# A minibinder against a bacterial VOC family protein

Target, a bacterial VOC family protein: MEEMSHQEQTVRPGVYLHHVHMVTHDMERTCGFYIEHFGGKIVFDDLIDGDRNVFMVVGKGRLHFFESRKSPPPERNAFHHLGMMVEDLDDFVGRLRRSGVAVSEIVRTPGGGFAMTSGPDNVKIELFEVRDPVARRNFVDE

Starting design, a 73-residue minibinder: MNYDLNDPIEFEQAFDELMMRVYAENGGKSTYEELLELMEDFYEENGQEPTDDSYANFEGTYQMLKVHFFFRR

Co-folded model of the target and the binder:
């Protein structure tokens, strides 16, 4: 059985790096960079409660951008967090906690839920699931 | 959740969790201004001053929350 993986049932349950979430101060310039040089394809470009958000597919991963309204350009970089899509949020969070990894309380949302954890060297990580079929269209690519 | 508020990283994590809880309890209807006031009050109550990084983190967390509540049915 060589097409998926061998059959040990040791494959970690469904989790994958879904997106990197970033701020931009110039959406057209930022999106243009990734489209031109990395083959980015915009799959969502609209206002979310008054703020422009763009979701871009880059190969097998995603960049999600929000447009800053009130912040000056960052001194370092635009990175905010890694978004990890999980199949079963309760199970995944439970396994992390049993392993000694601190995880926030789970926040339930109309479409699913999320929790936050931190990776080494202060990497902000969002663990999320989207159960609602209509909401999933904006997060699951074909 | 038990955060060490003397650790700057855990301090921010404590605020992030508070912000997430308040936003969810308000059904995803908290405004930017209401949540910004929450952050400033949290920092003041703990004798801290927000930095530019604090405000950038706040803005990103706010946008993350809005995304989670926007695509509902």
């Amino acid at each position: 059985m060589e097409e998926m993986s061998h059959q040990e049932q040791t494959v970690r349950p469904g989790v994958y790096l879904h997106h990197v979430h970033m701020v931009t101060h110039d959406m057209e310039r930022t999106c243009g960079f990734y489209i031109e040089h990395f083959g980015g394809k915009i799959v969502f470009d609209d206002l979310i409660d008054g703020d422009r958000n763009v979701f871009m597919v880059v190969g097998k991963g995603r960049l999600h951008f929000f447009e800053s309204r009130k912040s000056p350009p960052p001194e370092r970089n635009a990175f905010h967090h890694l978004g990890m899509m999980v199949e079963d949020l309760d199970d995944f969070v439970g396994r992390l906690r049993r392993s000694g990894v601190a995880v926030s309380e789970i926040v339930r949302t109309p479409g699913g839920g999320f929790a936050m954890t931190s990776g080494p060297d202060n990497v902000k990580i969002e663990l999320f699931e989207v159960r609602d079929p209509v909401a999933r269209r904006n997060f699951v690519d074909e | 959740m038990n955060y060490d508020l003397n650790d700057p990283i855990e301090f921010e994590q404590a605020f992030d969790e508070l912000m997430m809880r308040v936003y969810a309890e308000n059904g995803g209807k908290s405004t930017y201004e209401e949540l910004l006031e929450l952050m400033e009050d949290f920092y003041e109550e703990n004798g801290q001053e927000p930095t530019d990084d604090s405000y950038a983190n706040f803005e990103g967390t706010y946008q993350m929350l809005k995304v989670h509540f926007f695509f509902r049915r």

The site consists mostly of the target's strands, with neighboring loops and a stretch of helix. It offers nonpolar side chains such as Phe44, Ile48, Phe55, Phe114 and Met116, along with charged ones such as Asp49, Asp51, Arg76, Lys124 and Glu126. The binder meets it mainly through its first helix, its third helix and the short tail that follows. All structures and effects described here are computed predictions about the interface, not measurements.

Each mutant is made from the running best, initially the starting design, and compared with it. Swaps always refer to binder residues.

Mutant 1. Arg21→Tyr/Gly60→Ile has a strongly negative predicted effect. Arg21, in the first helix, forms a salt bridge with the target's Glu105, while Gly60, in the third, just grazes the target's Phe66 and His80. The mutant cannot be placed reliably on the target, so its contacts are unknown. Tyrosine gives up the charge pair, and a branched isoleucine may not fit where glycine sits, but either swap could be responsible.

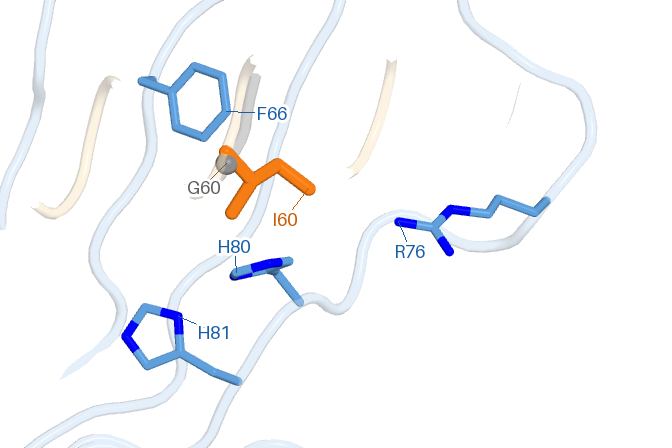
Gly60→Ile near the target's Phe66, Arg76, His80 and His81, with the old side chain in gray, the new one in orange and target residues in blue. Dashes in these pictures mark polar contacts in a single prediction; the text goes by what most predictions agree on, which may be fewer bonds.

Mutant 2. For Arg72→Gly, the predicted effect is positive. In the tail, arginine packs against the target's Pro110; glycine only brushes Pro110, Gly111, Asp132 and Ala135. The binder's Met1 also loses its packing on the target's Ser104. These contacts do not explain the gain, though glycine's flexibility may let the tail settle more comfortably. This mutant becomes the running best.

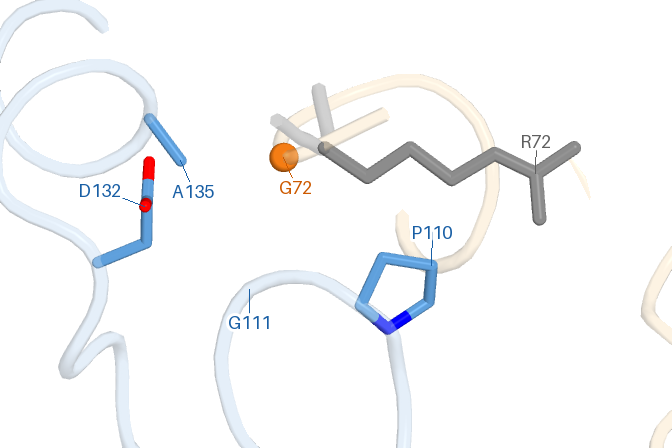
Arg72→Gly beside the target's Pro110, Gly111, Asp132 and Ala135.

Mutant 3. Glu59→Asp is predicted to be neutral. In the third helix, glutamate packs on the target's Phe66 and Ser68 and hydrogen-bonds to the backbone of its Arg69. The shorter aspartate hydrogen-bonds to the target's Ser68 and Ser71 instead, and the binder's Asp53 loses a salt bridge with the target's Arg76. One set of polar contacts seems about as useful as the other, and Glu59 stays.

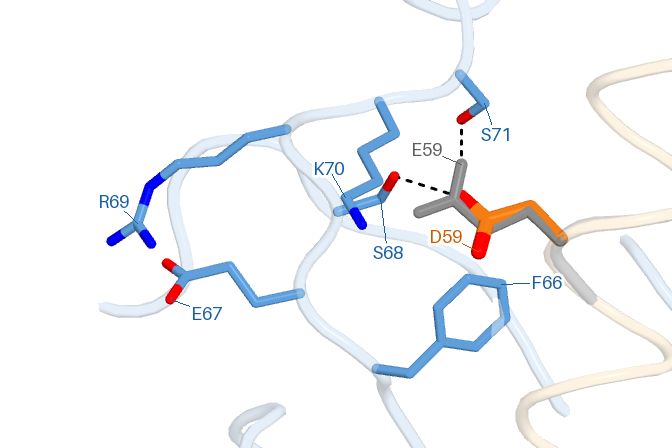
Glu59→Asp with the target's Phe66 and the stretch running to Ser71.

Mutant 4. With Ile9→Thr/Lys66→Tyr, the predicted effect is negative. Position 9, in the first helix, packs on the target's Asn122 with either side chain. Lys66, in the third helix, makes a salt bridge with the target's Asp51 and a hydrogen bond to its Ile48 backbone, whereas tyrosine merely packs on Ile48 and Asp49. The binder's Tyr62 gains a hydrogen bond to that Asp49, but its Gln63, Phe70 and Phe71 each lose some packing. Removing a positive charge from an acidic patch is the likelier cause, although the swaps are not separated. Neither is kept.

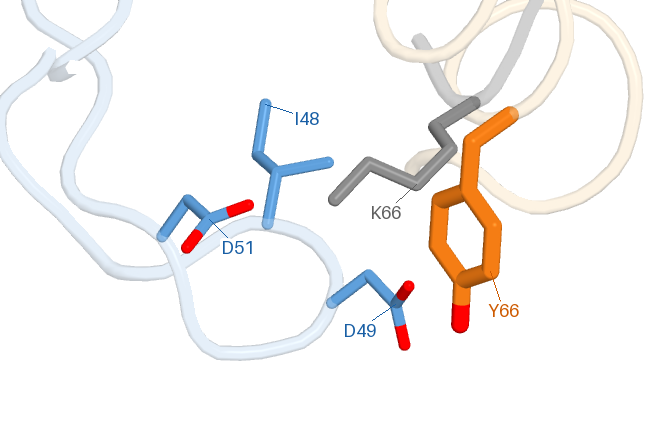
Lys66→Tyr next to the target's Ile48, Asp49 and Asp51.

Mutant 5. Glu12→Gln/His68→Asn gives a positive predicted effect. In the first helix, a salt bridge to the target's Lys124 becomes a hydrogen bond. At the end of the third helix, His68 packs on the target's Thr109, Phe114, Glu126 and Phe128 and hydrogen-bonds to Glu126. Asparagine retains that bond and the Phe114 packing, and its backbone now hydrogen-bonds to Thr109. A compact polar residue may fit this spot better than a ring, but the credit belongs to the pair. Both swaps enter the running best.

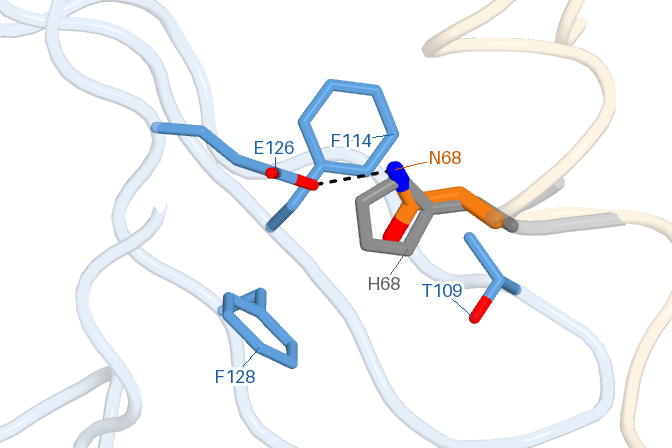
His68→Asn among the target's Thr109, Phe114, Glu126 and Phe128.

Mutant 6. The predicted effect of Asn57→Lys is negative. Asn57, in the third helix, hydrogen-bonds to the target's Lys124 and, through its backbone, to the target's His80. Lysine preserves the backbone bond but only packs against Lys124, and it brings a positive charge close to the target's Arg76. Repulsion and the lost hydrogen bond plausibly explain the setback, and Asn57 remains.

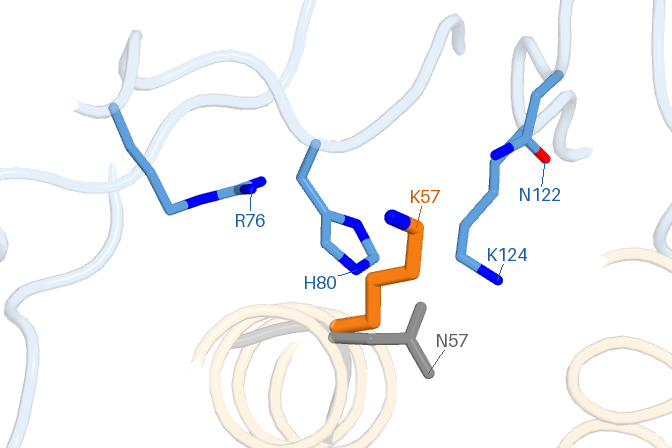
Asn57→Lys near the target's Arg76, His80, Asn122 and Lys124.

Mutant 7. Phe71→Tyr/Arg73→His, both in the tail, comes out negative in the prediction. Phe71 nestles among the target's Phe44, Ile48, Phe55, Ala135, Asn138 and Phe139, and makes a backbone hydrogen bond with its Gly111. Tyrosine has only glancing contact with Ala135, Asn138 and Phe139, perhaps because its hydroxyl is unwelcome in a largely nonpolar pocket. Histidine, meanwhile, loses the salt bridge from Arg73 to the target's Asp49, and the binder's Arg21 loses its own to the target's Glu105. Either swap could do the harm, and both are dropped.

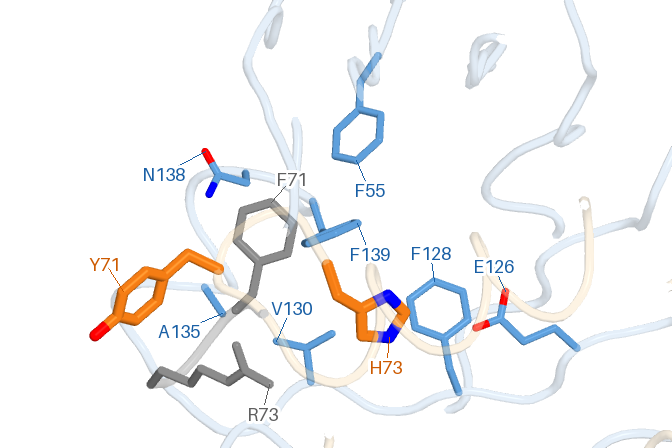
Phe71→Tyr/Arg73→His with target residues including Phe55, Ala135, Asn138 and Phe139.

Mutant 8. For Lys66→Met/Asn68→Ile, the predicted effect is strongly negative. Methionine packs on the target's Ile48, Asp49 and Asp51, but lacks lysine's salt bridge to Asp51 and its hydrogen bonds to the backbone of the other two. Isoleucine packs on the target's Phe114 and Glu126, without the hydrogen bonds to Glu126 and Thr109. The binder's Met64 and Val67 lose some packing too, and its Phe71 loses the backbone bond. Nonpolar side chains probably leave the target's acidic groups covered but unpartnered. The running best stands.

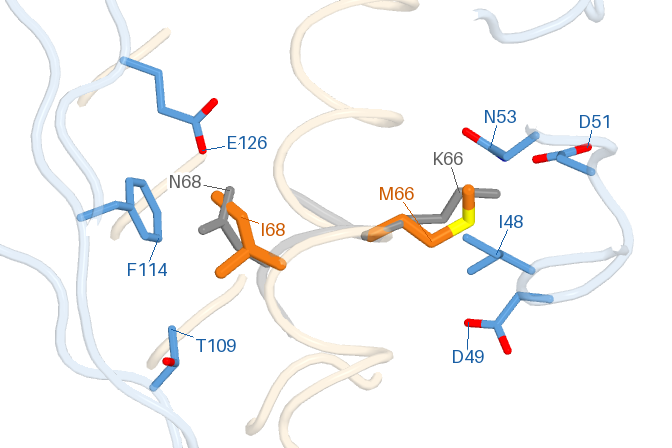
Lys66→Met/Asn68→Ile with target residues including Asp49, Asp51, Thr109, Phe114 and Glu126.

Mutant 9. Lys66→Glu/Phe70→Met has a negative predicted effect. Glutamate forfeits lysine's salt bridge and hydrogen bonds and places a negative charge near the target's Asp49 and Asp51. At position 70, in the third helix, methionine packs on the target's Ile48 as phenylalanine does. The charge reversal is thus the more likely culprit, though it is not tested alone. The mutant is set aside.

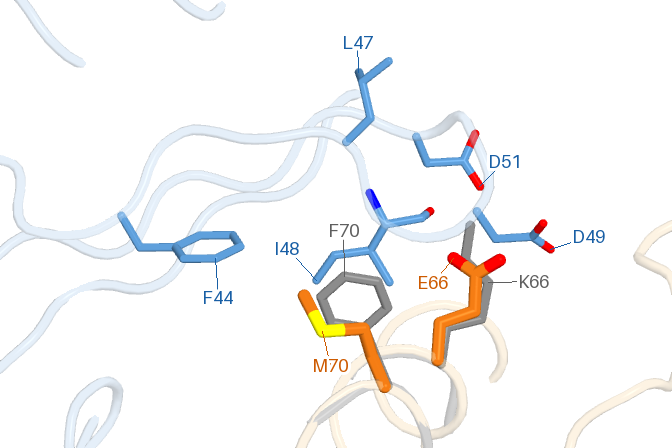
Lys66→Glu/Phe70→Met beside the target's Phe44, Leu47, Ile48, Asp49 and Asp51.

Mutant 10. Glu17→Ala/Glu33→Val makes essentially no predicted difference. Glu17, in the first helix, packs on the target's Ser104 and hydrogen-bonds to the backbone of its Glu105, but also sits near that residue's like charge. Alanine removes the helpful and unhelpful contacts together, which may balance out. Position 33, in the second helix, has no lasting target contact with either side chain. Both glutamates stay.

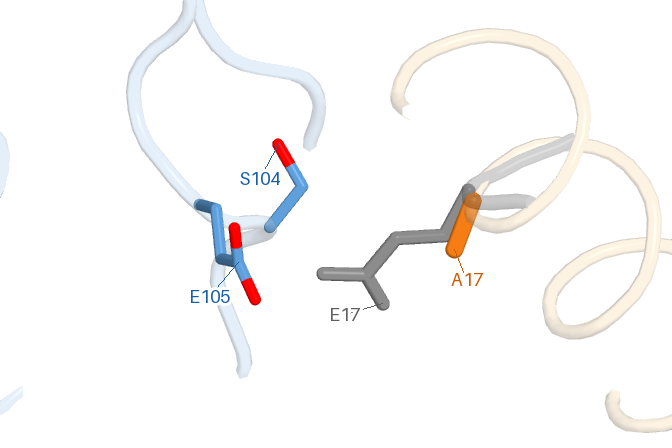
Glu17→Ala near the target's Ser104 and Glu105.

Mutant 11. With Glu59→Ala, the predicted effect is neutral. Alanine gives up the packing on the target's Phe66 and the hydrogen bond to its Ser68. Elsewhere, the binder's Thr61 gains a hydrogen bond to the target's His80, while its Met64 loses packing on the target's Phe114. Since both aspartate and alanine are tolerated, this side chain appears to contribute little overall. The running best is unchanged.

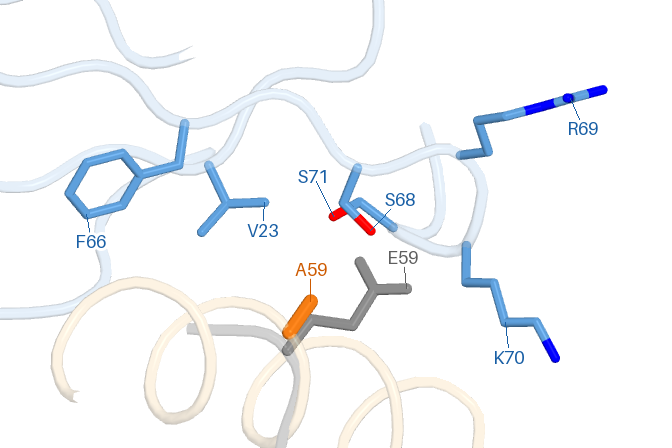
Glu59→Ala with target residues including Phe66, Ser68, Arg69 and Ser71.

Mutant 12. Tyr32→Phe/Asn57→Asp yields a positive predicted effect. In the second helix, Tyr32 packs on the target's Arg69, which phenylalanine hardly reaches. Asp57 retains the backbone bond to the target's His80 and replaces one hydrogen bond to Lys124 with salt bridges to both Arg76 and Lys124. The binder's Met20 also gains packing on the target's Ser104, and its Thr61 a hydrogen bond to His80. An acid between two basic residues is the natural explanation, consistent with lysine's poor showing here, though Phe32 may contribute. Both swaps are carried forward.

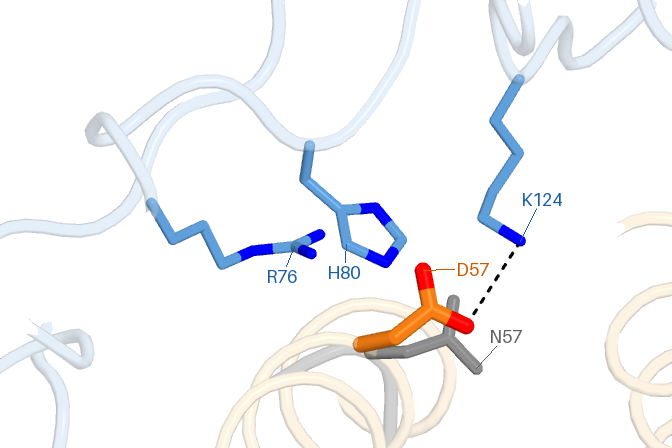
Asn57→Asp with the target's Arg76, His80 and Lys124.

Mutant 13. For Asp57→Ala, the predicted effect is negative. The backbone bond to the target's His80 survives, but both salt bridges vanish, and a regained hydrogen bond from the binder's Gln12 to the target's Lys124 does not compensate. Because Phe32 is still present, this mutant shows that the aspartate side chain matters in its own right, most likely through its charge. Asp57 is retained.

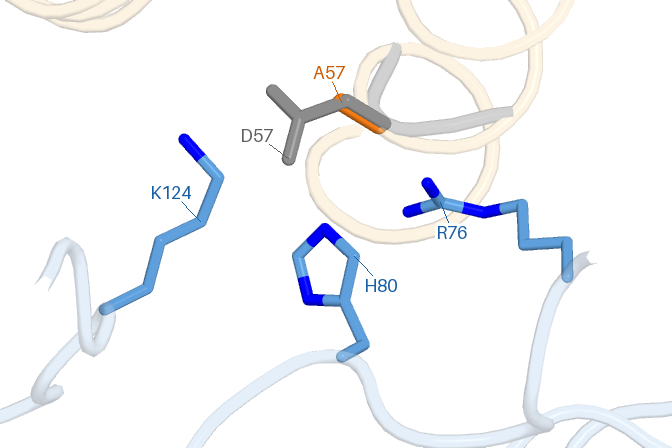
Asp57→Ala near the target's Arg76, His80 and Lys124.

Mutant 14. Leu5→Lys/Phe11→Leu is neutral in the prediction. Neither position 5, in the opening loop, nor position 11, in the first helix, holds a steady contact with the target before or after. Elsewhere the binder gains contacts with the target's Arg69 and Lys70 and loses some with its Arg76 and Phe66, apparently an even trade. The swaps are not adopted.

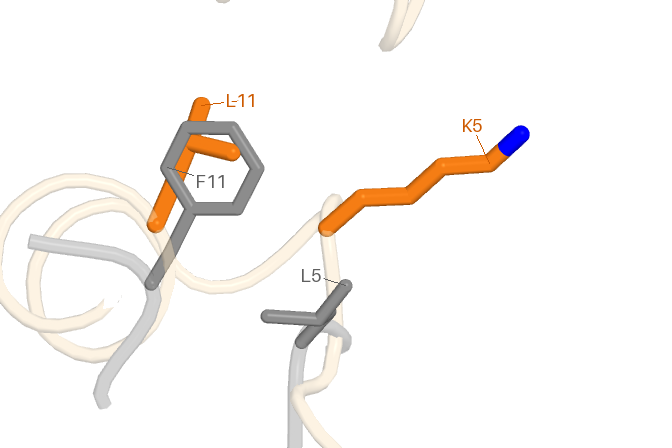
Leu5→Lys/Phe11→Leu, with no target residue near enough to be drawn.

Mutant 15. The predicted effect of Tyr55→Asp/Asn68→Tyr is strongly negative. Position 55, in the third helix, goes from no steady contact to a salt bridge with the target's Lys70. Tyr68 still hydrogen-bonds to the target's Glu126 and packs on its Phe114, Glu126 and Phe128, but the backbone bond to Thr109 disappears. The binder's Phe69 also loses packing on the target's Pro110, and its Phe71 the backbone bond to Gly111. The large ring may push this end of the binder off the target's loop, although losing Tyr55 could also disturb the binder's fold. Both swaps are discarded.

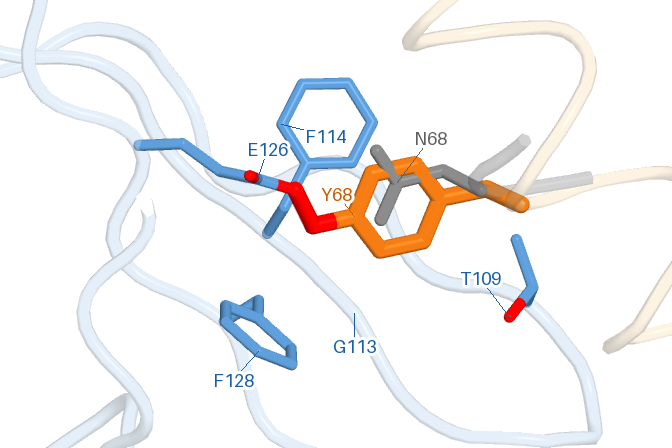
Asn68→Tyr among the target's Thr109, Gly113, Phe114, Glu126 and Phe128.

Mutant 16. Tyr62→Glu has a strongly negative predicted effect. In the third helix, tyrosine only skims the target's Asp51, whereas glutamate puts a like charge beside it. The distant first helix also shifts: the binder's Ile9 moves from the target's Asn122 to its Ala102 and Val103, and the binder's Asp16 loses its salt bridge with the target's Lys124. Repulsion may unsettle the whole pose, or the ring may be needed to support the binder's structure. Tyr62 stays.

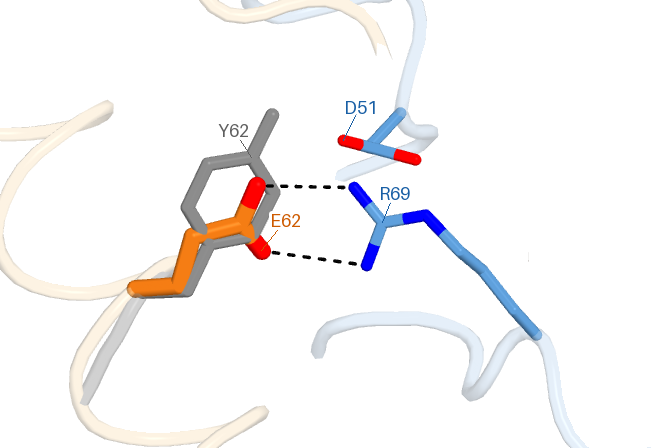
Tyr62→Glu near the target's Asp51 and Arg69.

Mutant 17. With Lys66→Tyr/Phe70→Tyr, the predicted effect is strongly negative. As in mutant 4, Tyr66 trades lysine's salt bridge and hydrogen bonds for packing on the target's Ile48 and Asp49. Tyr70 no longer rests on that Ile48, and the binder's Phe69 loses the target's Pro110. New contacts from the binder's Tyr62 to the target's Asp49 do not make up the loss. Polar anchoring and nonpolar packing seem to weaken together, and neither swap is kept.

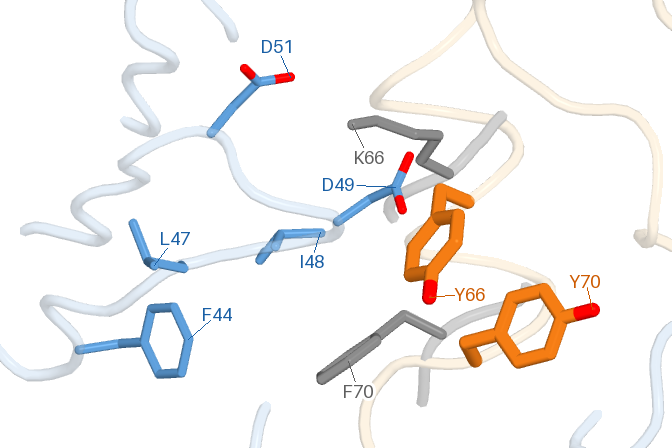
Lys66→Tyr/Phe70→Tyr beside the target's Phe44, Leu47, Ile48, Asp49 and Asp51.

The overall best is mutant 12, which differs from the start by Glu12→Gln/Tyr32→Phe/Asn57→Asp/His68→Asn/Arg72→Gly. Its predicted improvement over the starting design is large, and its interface is modelled with confidence.

Final design: MNYDLNDPIEFQQAFDELMMRVYAENGGKSTFEELLELMEDFYEENGQEPTDDSYADFEGTYQMLKVNFFFGR

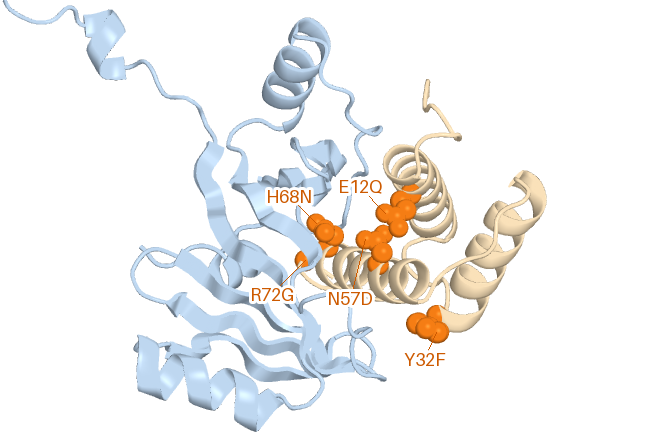
The whole final complex, with the target in pale blue, the binder in pale orange and the side chains that differ from the start as orange spheres.

The predictions favor a binder whose third helix and tail match the target's charges. Binder position 57 does best with aspartate, facing the target's Arg76 and Lys124. Position 66 appears to want lysine, facing the target's Asp49 and Asp51: every mutant replacing it fares worse, though each carries a second swap. Also from paired swaps, position 68 seems to prefer a small polar side chain that hydrogen-bonds to the target's Glu126 while leaving the backbone close to its Thr109. Glycine is favored over arginine at position 72.

Nonpolar packing completes the modelled interface. The binder's Phe71 fills the pocket around the target's Phe44, Phe55 and Phe139, and its Phe70 covers the target's Ile48. Its Met20, Met64 and Leu65 gather on the target's Phe114, although these three are never varied. Binder positions 5, 11, 17, 33 and 59 tolerate the swaps tried.

The predictions argue against a positive charge at binder position 57 and an acid at 62 or 66. With less certainty, they also disfavor a bulky or nonpolar side chain at 68, tyrosine at 70 or 71, and changing Arg21 and Gly60 together to tyrosine and isoleucine.